The target is sulfite reductase from Desulfovibrionales, or one part of it: MATVEFKGNNFEVDEDGFLQRFEDWNPDWVEFVMESEGIKEMTDEHQKVLDFLQDYYKKNGIAPMVRILSKVTGYKLKHIYELFPSGPGKGACKMAGLPKPTGCV

The starting design is a helical minibinder: NFRIIRIIRIILRIIRRLIRSGRMSRRALISMLKALRDFVDQQLEKLERQENADQEEIMQYNMLYNEIDMMIMMLEMEEEYNQQQ

In silico complex, binder last:
Amino acid sequence: MATVEFKGNNFEVDEDGFLQRFEDWNPDWVEFVMESEGIKEMTDEHQKVLDFLQDYYKKNGIAPMVRILSKVTGYKLKHIYELFPSGPGKGACKMAGLPKPTGCV
Amino acid sequence: NFRIIRIIRIILRIIRRLIRSGRMSRRALISMLKALRDFVDQQLEKLERQENADQEEIMQYNMLYNEIDMMIMMLEMEEEYNQQQ
């Protein structure tokens, strides 16, 4: 277990850099992941993906499968990689504060 | 049903061999994969309309869908790169 210090926050992360507790998530976490991913601008499309991921996780306790993410957002897998260079799992789910996905890409 | 899932896995193994060999055009491979993805999507839509659908079956079809979708993306990205050269 490690701690990430960023803008006065002390985020507890697992060995892969995912938040240990979803409840610790805040906008500074998003900014931290943006810097590590090389994402220069948070667009409405990025926010749409994050909002869906968090809503789905709050309701179901797991991250959605990529097919479901794609159908609800209307974004093909390629576009999700354009938005989140590390992909829907290591990129989008991590930024959304979800735990490291099992069975997700 | 699980027999269909097993057949699809066999087909994907064959397609991967064809990709590695280079004997088949990327456009043809992408077309085959898109047809297979559409078939898997149709199976999932049927299962999702059932209240008592087998959840393991749904999970396995979703894993196939994601695998196929990734293969398509990788081939399409490589094709775009080659066109820019």

The target site pairs basic R67, K71 and K78 with nonpolar surface on M65, L77 and Y81. The binder's second helix faces target R67 and K71, while its third runs from target M65 across to K78. Every structure and every effect on binding here is computed rather than measured.

## Mutant 1

Introduced into the starting design, our first incumbent, E to K at position 45 and M to E at position 73 produce a large predicted loss in binding. Binder E45 pairs with target K71, and M73 rests against target L77, K78 and Y81. The mutant cannot be placed reliably, plausibly because it adds repulsion and puts charge on a nonpolar patch.

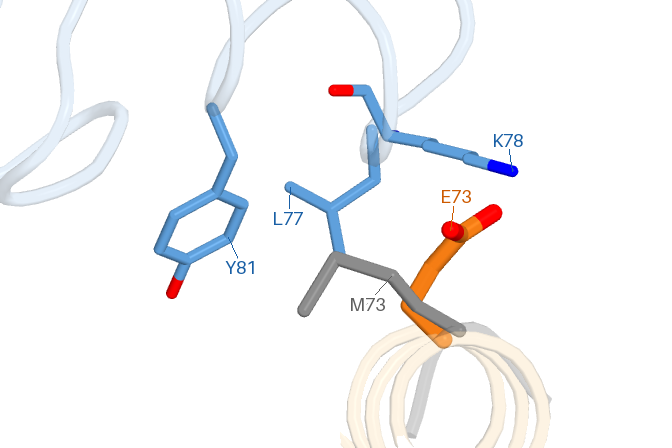
M to E at position 73 beside target L77, K78 and Y81, with the old side chain gray, the new one orange and the target's residues blue. Dashes in these pictures mark polar contacts in a single prediction; some don't hold up in repeat predictions, and the text doesn't count them.

## Mutant 2

For D to W at position 69 with M to S at position 70, predicted binding is far lower. Both original residues touch target L77, and M70 also reaches target Y81. No convincing complex forms; tryptophan may crowd the surface while serine leaves a gap.

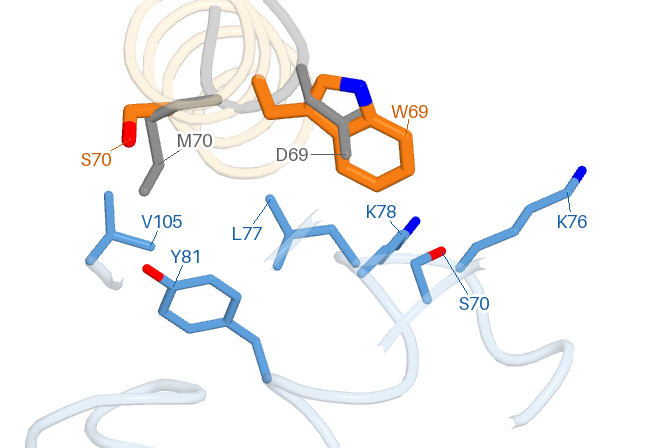
D to W at position 69 and M to S at position 70, near target L77 and Y81.

## Mutant 3

M to F at position 70 with N to A at position 82 is expected to render the binder more potent. F70 keeps methionine's partners, target L77 and Y81, and its rigid ring may fit them better. Position 82 has no lasting contact either way, though its contribution cannot be separated. Both substitutions carry forward.

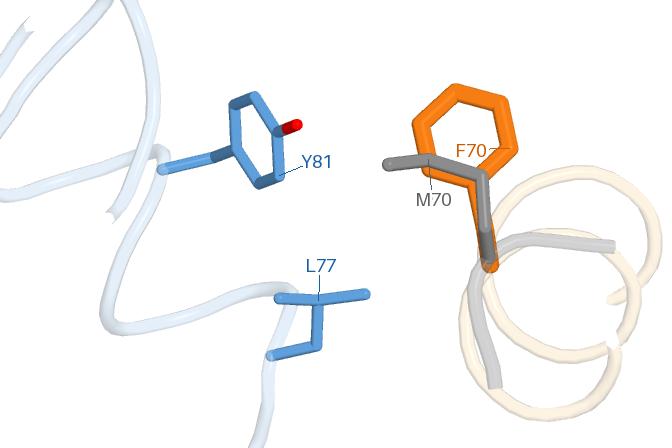
M to F at position 70, with target L77 and Y81.

## Mutant 4

Introduced into the new incumbent, E to I at position 45 and Y to Q at position 65 produce a large loss in modelled binding. They remove the acid facing target K71 and the ring lying against target R67. The binding arrangement becomes uncertain, and either loss could be responsible.

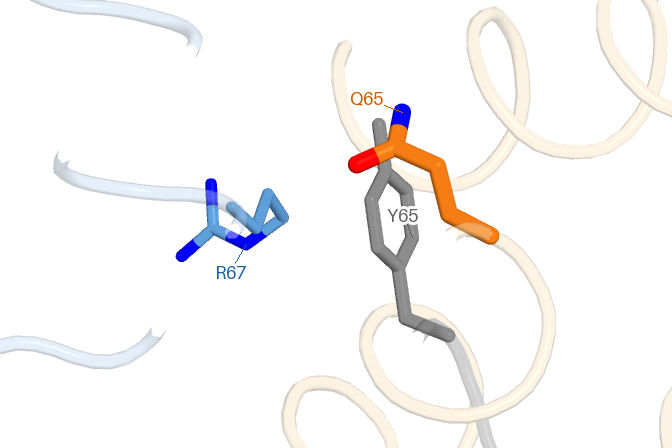
Y to Q at position 65, with target R67.

## Mutant 5

For L to V at position 75 with M to I at position 77, predicted binding is steady. Position 75 stays off the interface. The incumbent's M77 leans on target K78, which isoleucine only grazes, so that contact seems to matter little. The incumbent stays.

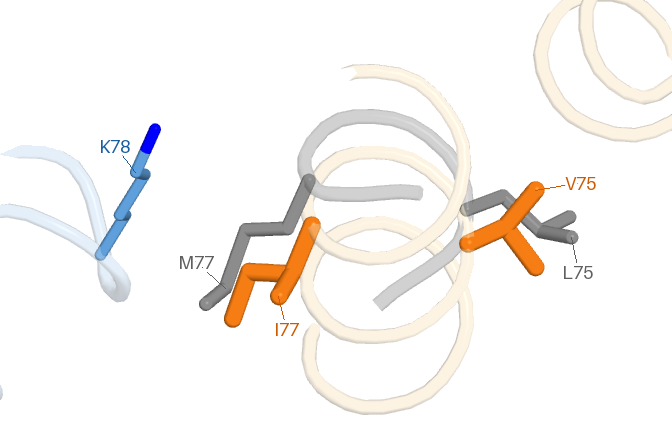
M to I at position 77 and L to V at position 75, with target K78.

## Mutant 6

E to K at position 48 with M to E at position 77 is predicted to leave the binder about equally potent. Position 48 loses its salt bridge to target R67. However, the binder sits differently, with E77 against target K76 and L77 and hydrogen-bonded to the backbone of target L77 and K78. These contacts may offset the loss. Neither substitution is kept.

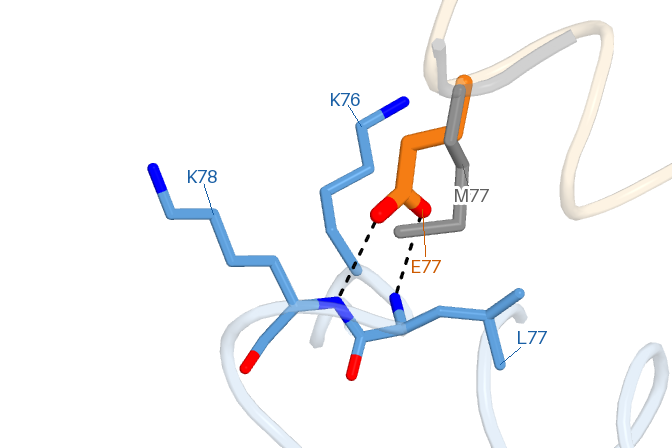
M to E at position 77 near target K76, L77 and K78, with the old binder superimposed on the new pose.

## Mutant 7

In the incumbent, L to D at position 44 and Y to E at position 65 produce a steep predicted loss in binding. Both original side chains lie against target R67, and no dependable placement survives their replacement. Acids might seem natural partners for arginine, but this one appears to need nonpolar packing too.

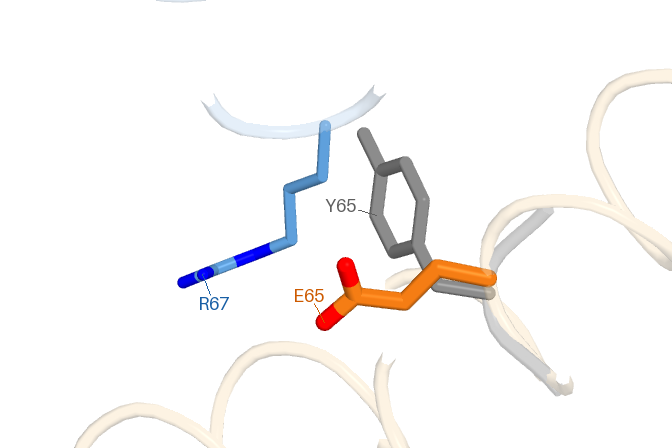
Y to E at position 65 beside target R67, with the mutant overlaid on the earlier pose.

## Mutant 8

For R to K at position 27 with N to D at position 62, computed binding is essentially unchanged. Position 27 makes no stable contact. Aspartate, close to asparagine in shape, preserves the packing against target M65. The incumbent is retained.

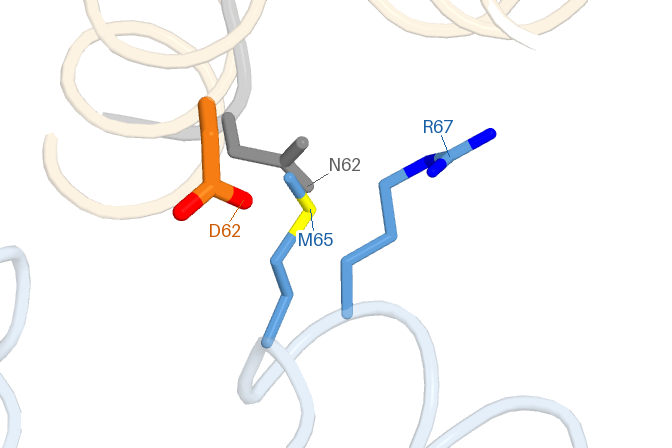
N to D at position 62, with target M65 and R67.

## Mutant 9

E to R at position 48 with F to L at position 70 is expected to render the binder far less potent. A like charge replaces the acid paired with target R67, and the ring covering target L77 and Y81 disappears. Repulsion and thinner packing may together explain why no clear bound position emerges.

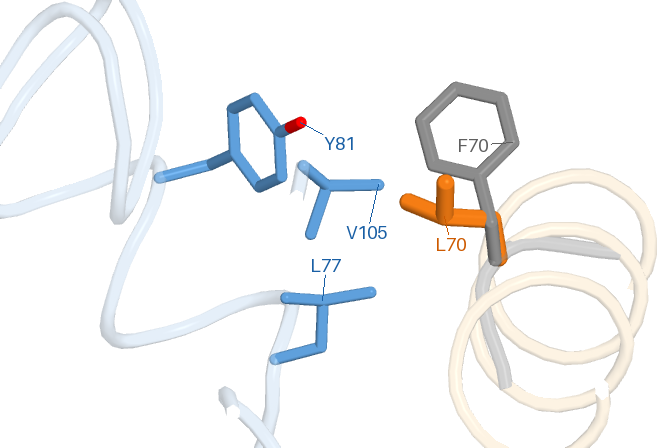
F to L at position 70 near target L77, Y81 and V105, with the mutant overlaid on the earlier pose.

## Mutant 10

Introduced together, E to K at position 48 and Y to F at position 65 produce a large predicted loss in binding. Both original residues contact target R67, and the mutant has no trustworthy fit. Mutant 6 tolerates the same lysine, but with a different accompanying substitution and a shifted pose.

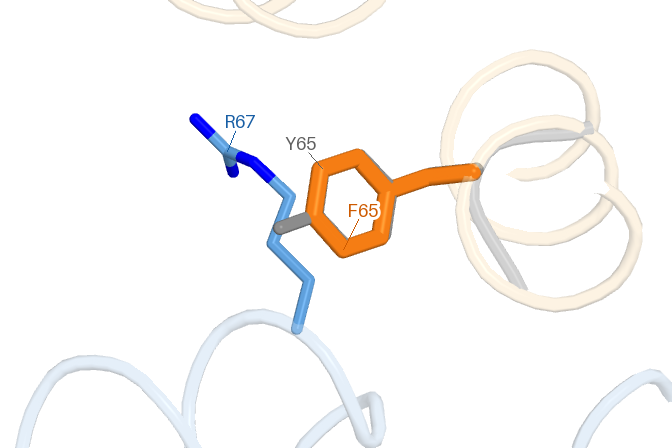
Y to F at position 65 beside target R67, with the mutant overlaid on the earlier pose.

## Mutant 11

For L to S at position 44 with E to Q at position 48, modelled binding is much lower. These second-helix residues offer target R67 a nonpolar surface and a countercharge. Serine shrinks the first and glutamine removes the second, probably explaining why the complex is poorly defined.

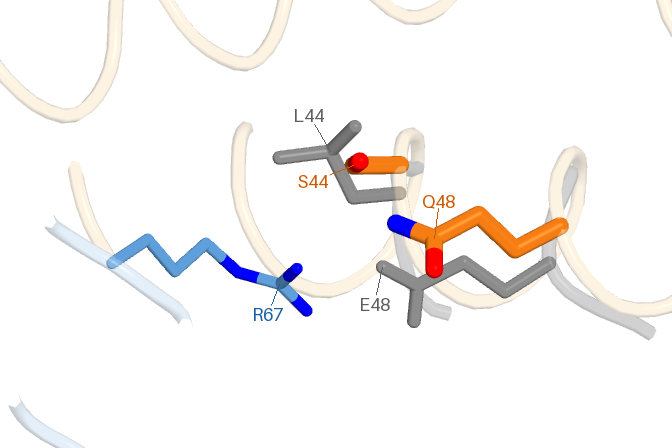
L to S at position 44 and E to Q at position 48, with target R67.

## Mutant 12

Y to F at position 65 with D to E at position 69 is predicted to make the binder less potent. F65 still meets target R67, and E69 still meets target L77. Farther along, however, binder F70 loses target Y81 and binder M77 loses target K78. Conservative substitutions may thus disturb how a whole helix sits.

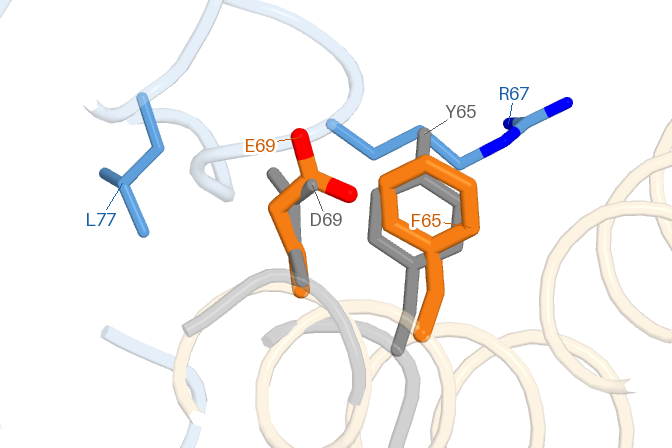
Y to F at position 65 and D to E at position 69, with target R67 and L77.

## Mutant 13

Introduced into the incumbent, R to Q at position 27 and N to Y at position 66 produce a predicted gain in binding. Binder N66 touches only target V105. Tyrosine nestles among target V66, L77, P88, C104 and V105 and hydrogen-bonds to target Y81. A large ring with a polar tip seems to suit this pocket and is the likelier cause, since position 27 remains without a steady partner, although neither substitution is tested alone. Both carry forward.

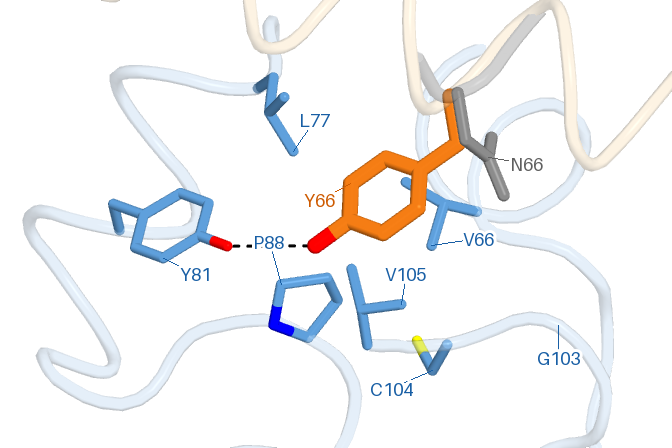
N to Y at position 66, among target V66, L77, Y81, P88, C104 and V105.

## Mutant 14

For I to L at position 15 with E to D at position 80, predicted binding holds level with the new incumbent. Position 15, on the first helix, does not engage the target, and the shorter acid at 80 still pairs with target K78. Neither substitution is adopted.

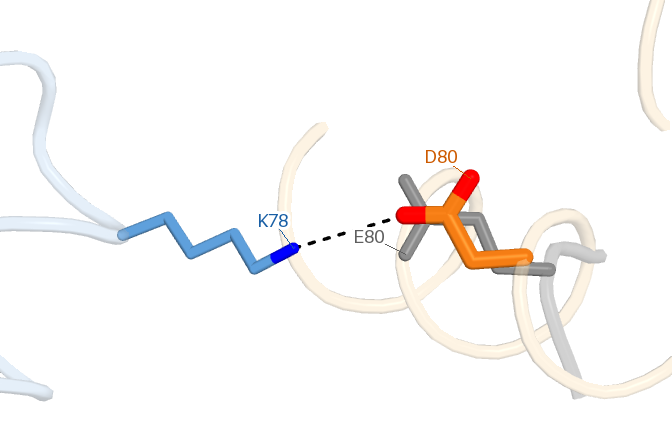
E to D at position 80, with target K78.

## Mutant 15

K to E at position 34 with M to I at position 77 is expected to leave potency about the same. Position 34 has no persistent contact, and I77 maintains the packing against target K78. Binder Y66 trades its contact with target C104 for a hydrogen bond to the backbone of target V105. The incumbent stands.

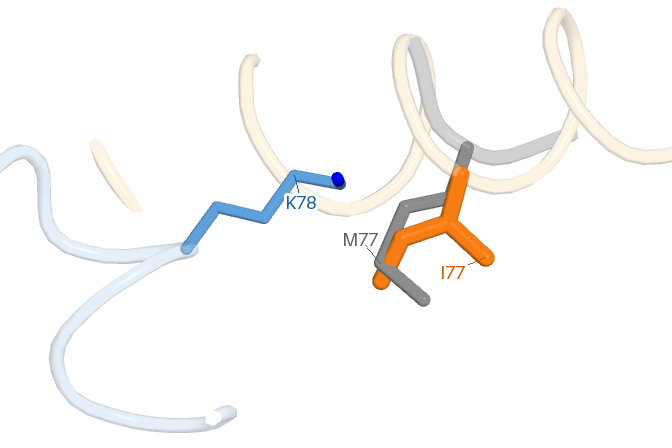
M to I at position 77, with target K78.

## Mutant 16

In the incumbent, E to Y at position 48 and Y to W at position 65 produce a large loss in computed binding. Y48 only brushes target R67, where glutamate forms a salt bridge. W65 still lies against that arginine, but binder D69 loses target L77. The missing charge, the added bulk or both may be responsible.

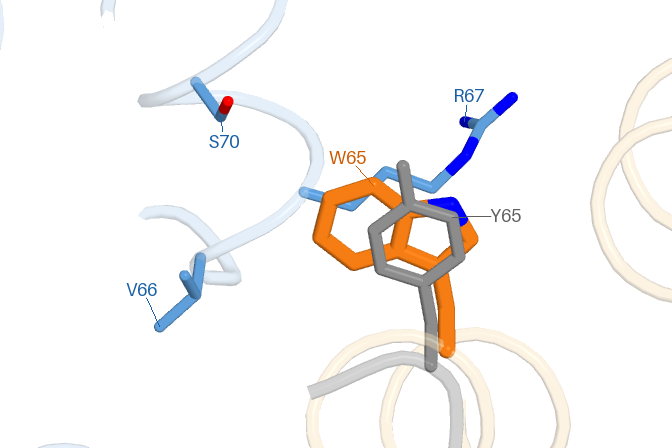
Y to W at position 65, with target V66, R67 and S70.

## Mutant 17

For Y to I at position 66 with F to G at position 70, predicted binding is far lower. I66 merely skims target G103 and V105, and G70 scarcely reaches target L77. Removing both rings strips away broad packing and the hydrogen bond to target Y81, which likely explains the drop.

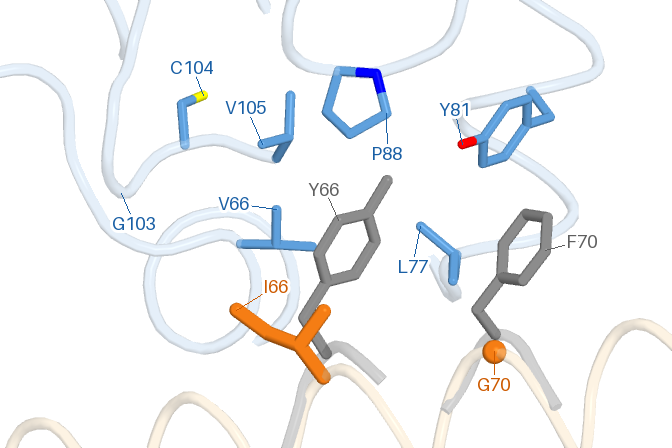
Y to I at position 66 and F to G at position 70, near target L77, Y81, G103 and V105.

## The final design

The best design overall is mutant 13: NFRIIRIIRIILRIIRRLIRSGRMSRQALISMLKALRDFVDQQLEKLERQENADQEEIMQYNMLYYEIDFMIMMLEMEEEYAQQQ

It carries Q27, Y66, F70 and A82, and its predicted binding is far better than the starting design's, with a confidently modelled interface.

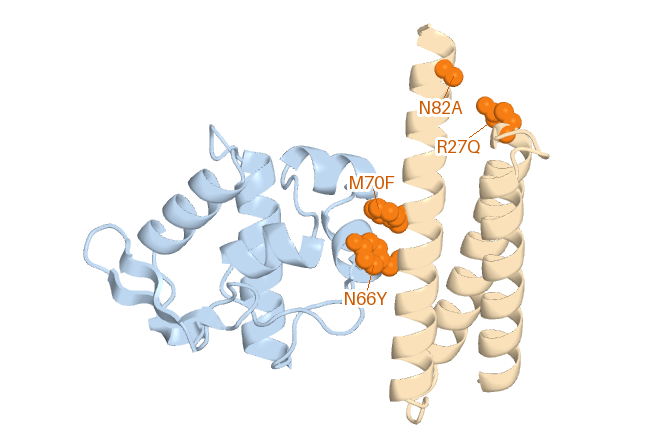
The final complex, with the target pale blue, the binder pale orange and side chains that differ from the start as orange spheres.

## What this target wants

Because the substitutions come in pairs, preferences at single positions are inferences. The predictions favor an aromatic center on the binder's third helix: tyrosine at 66 to fill the pocket and hydrogen-bond to target Y81, and phenylalanine at 70 to cover target L77 and Y81. Binder D69 and M73 flank this patch, while M59, N62 and M63 extend the contact to target T102, M65 and G103, respectively.

Around target R67, they favor both charge and packing, with acids at binder positions 41 and 48, leucine at 44 and tyrosine at 65. The binder's edges are more permissive, accepting N or D at 62, M or I at 77, and either acid at 80.

The predictions argue against shrinking the central rings, replacing nonpolar side chains at 44, 65 or 73 with polar or charged ones, and removing the acids that face target R67 and K71 without compensating contacts.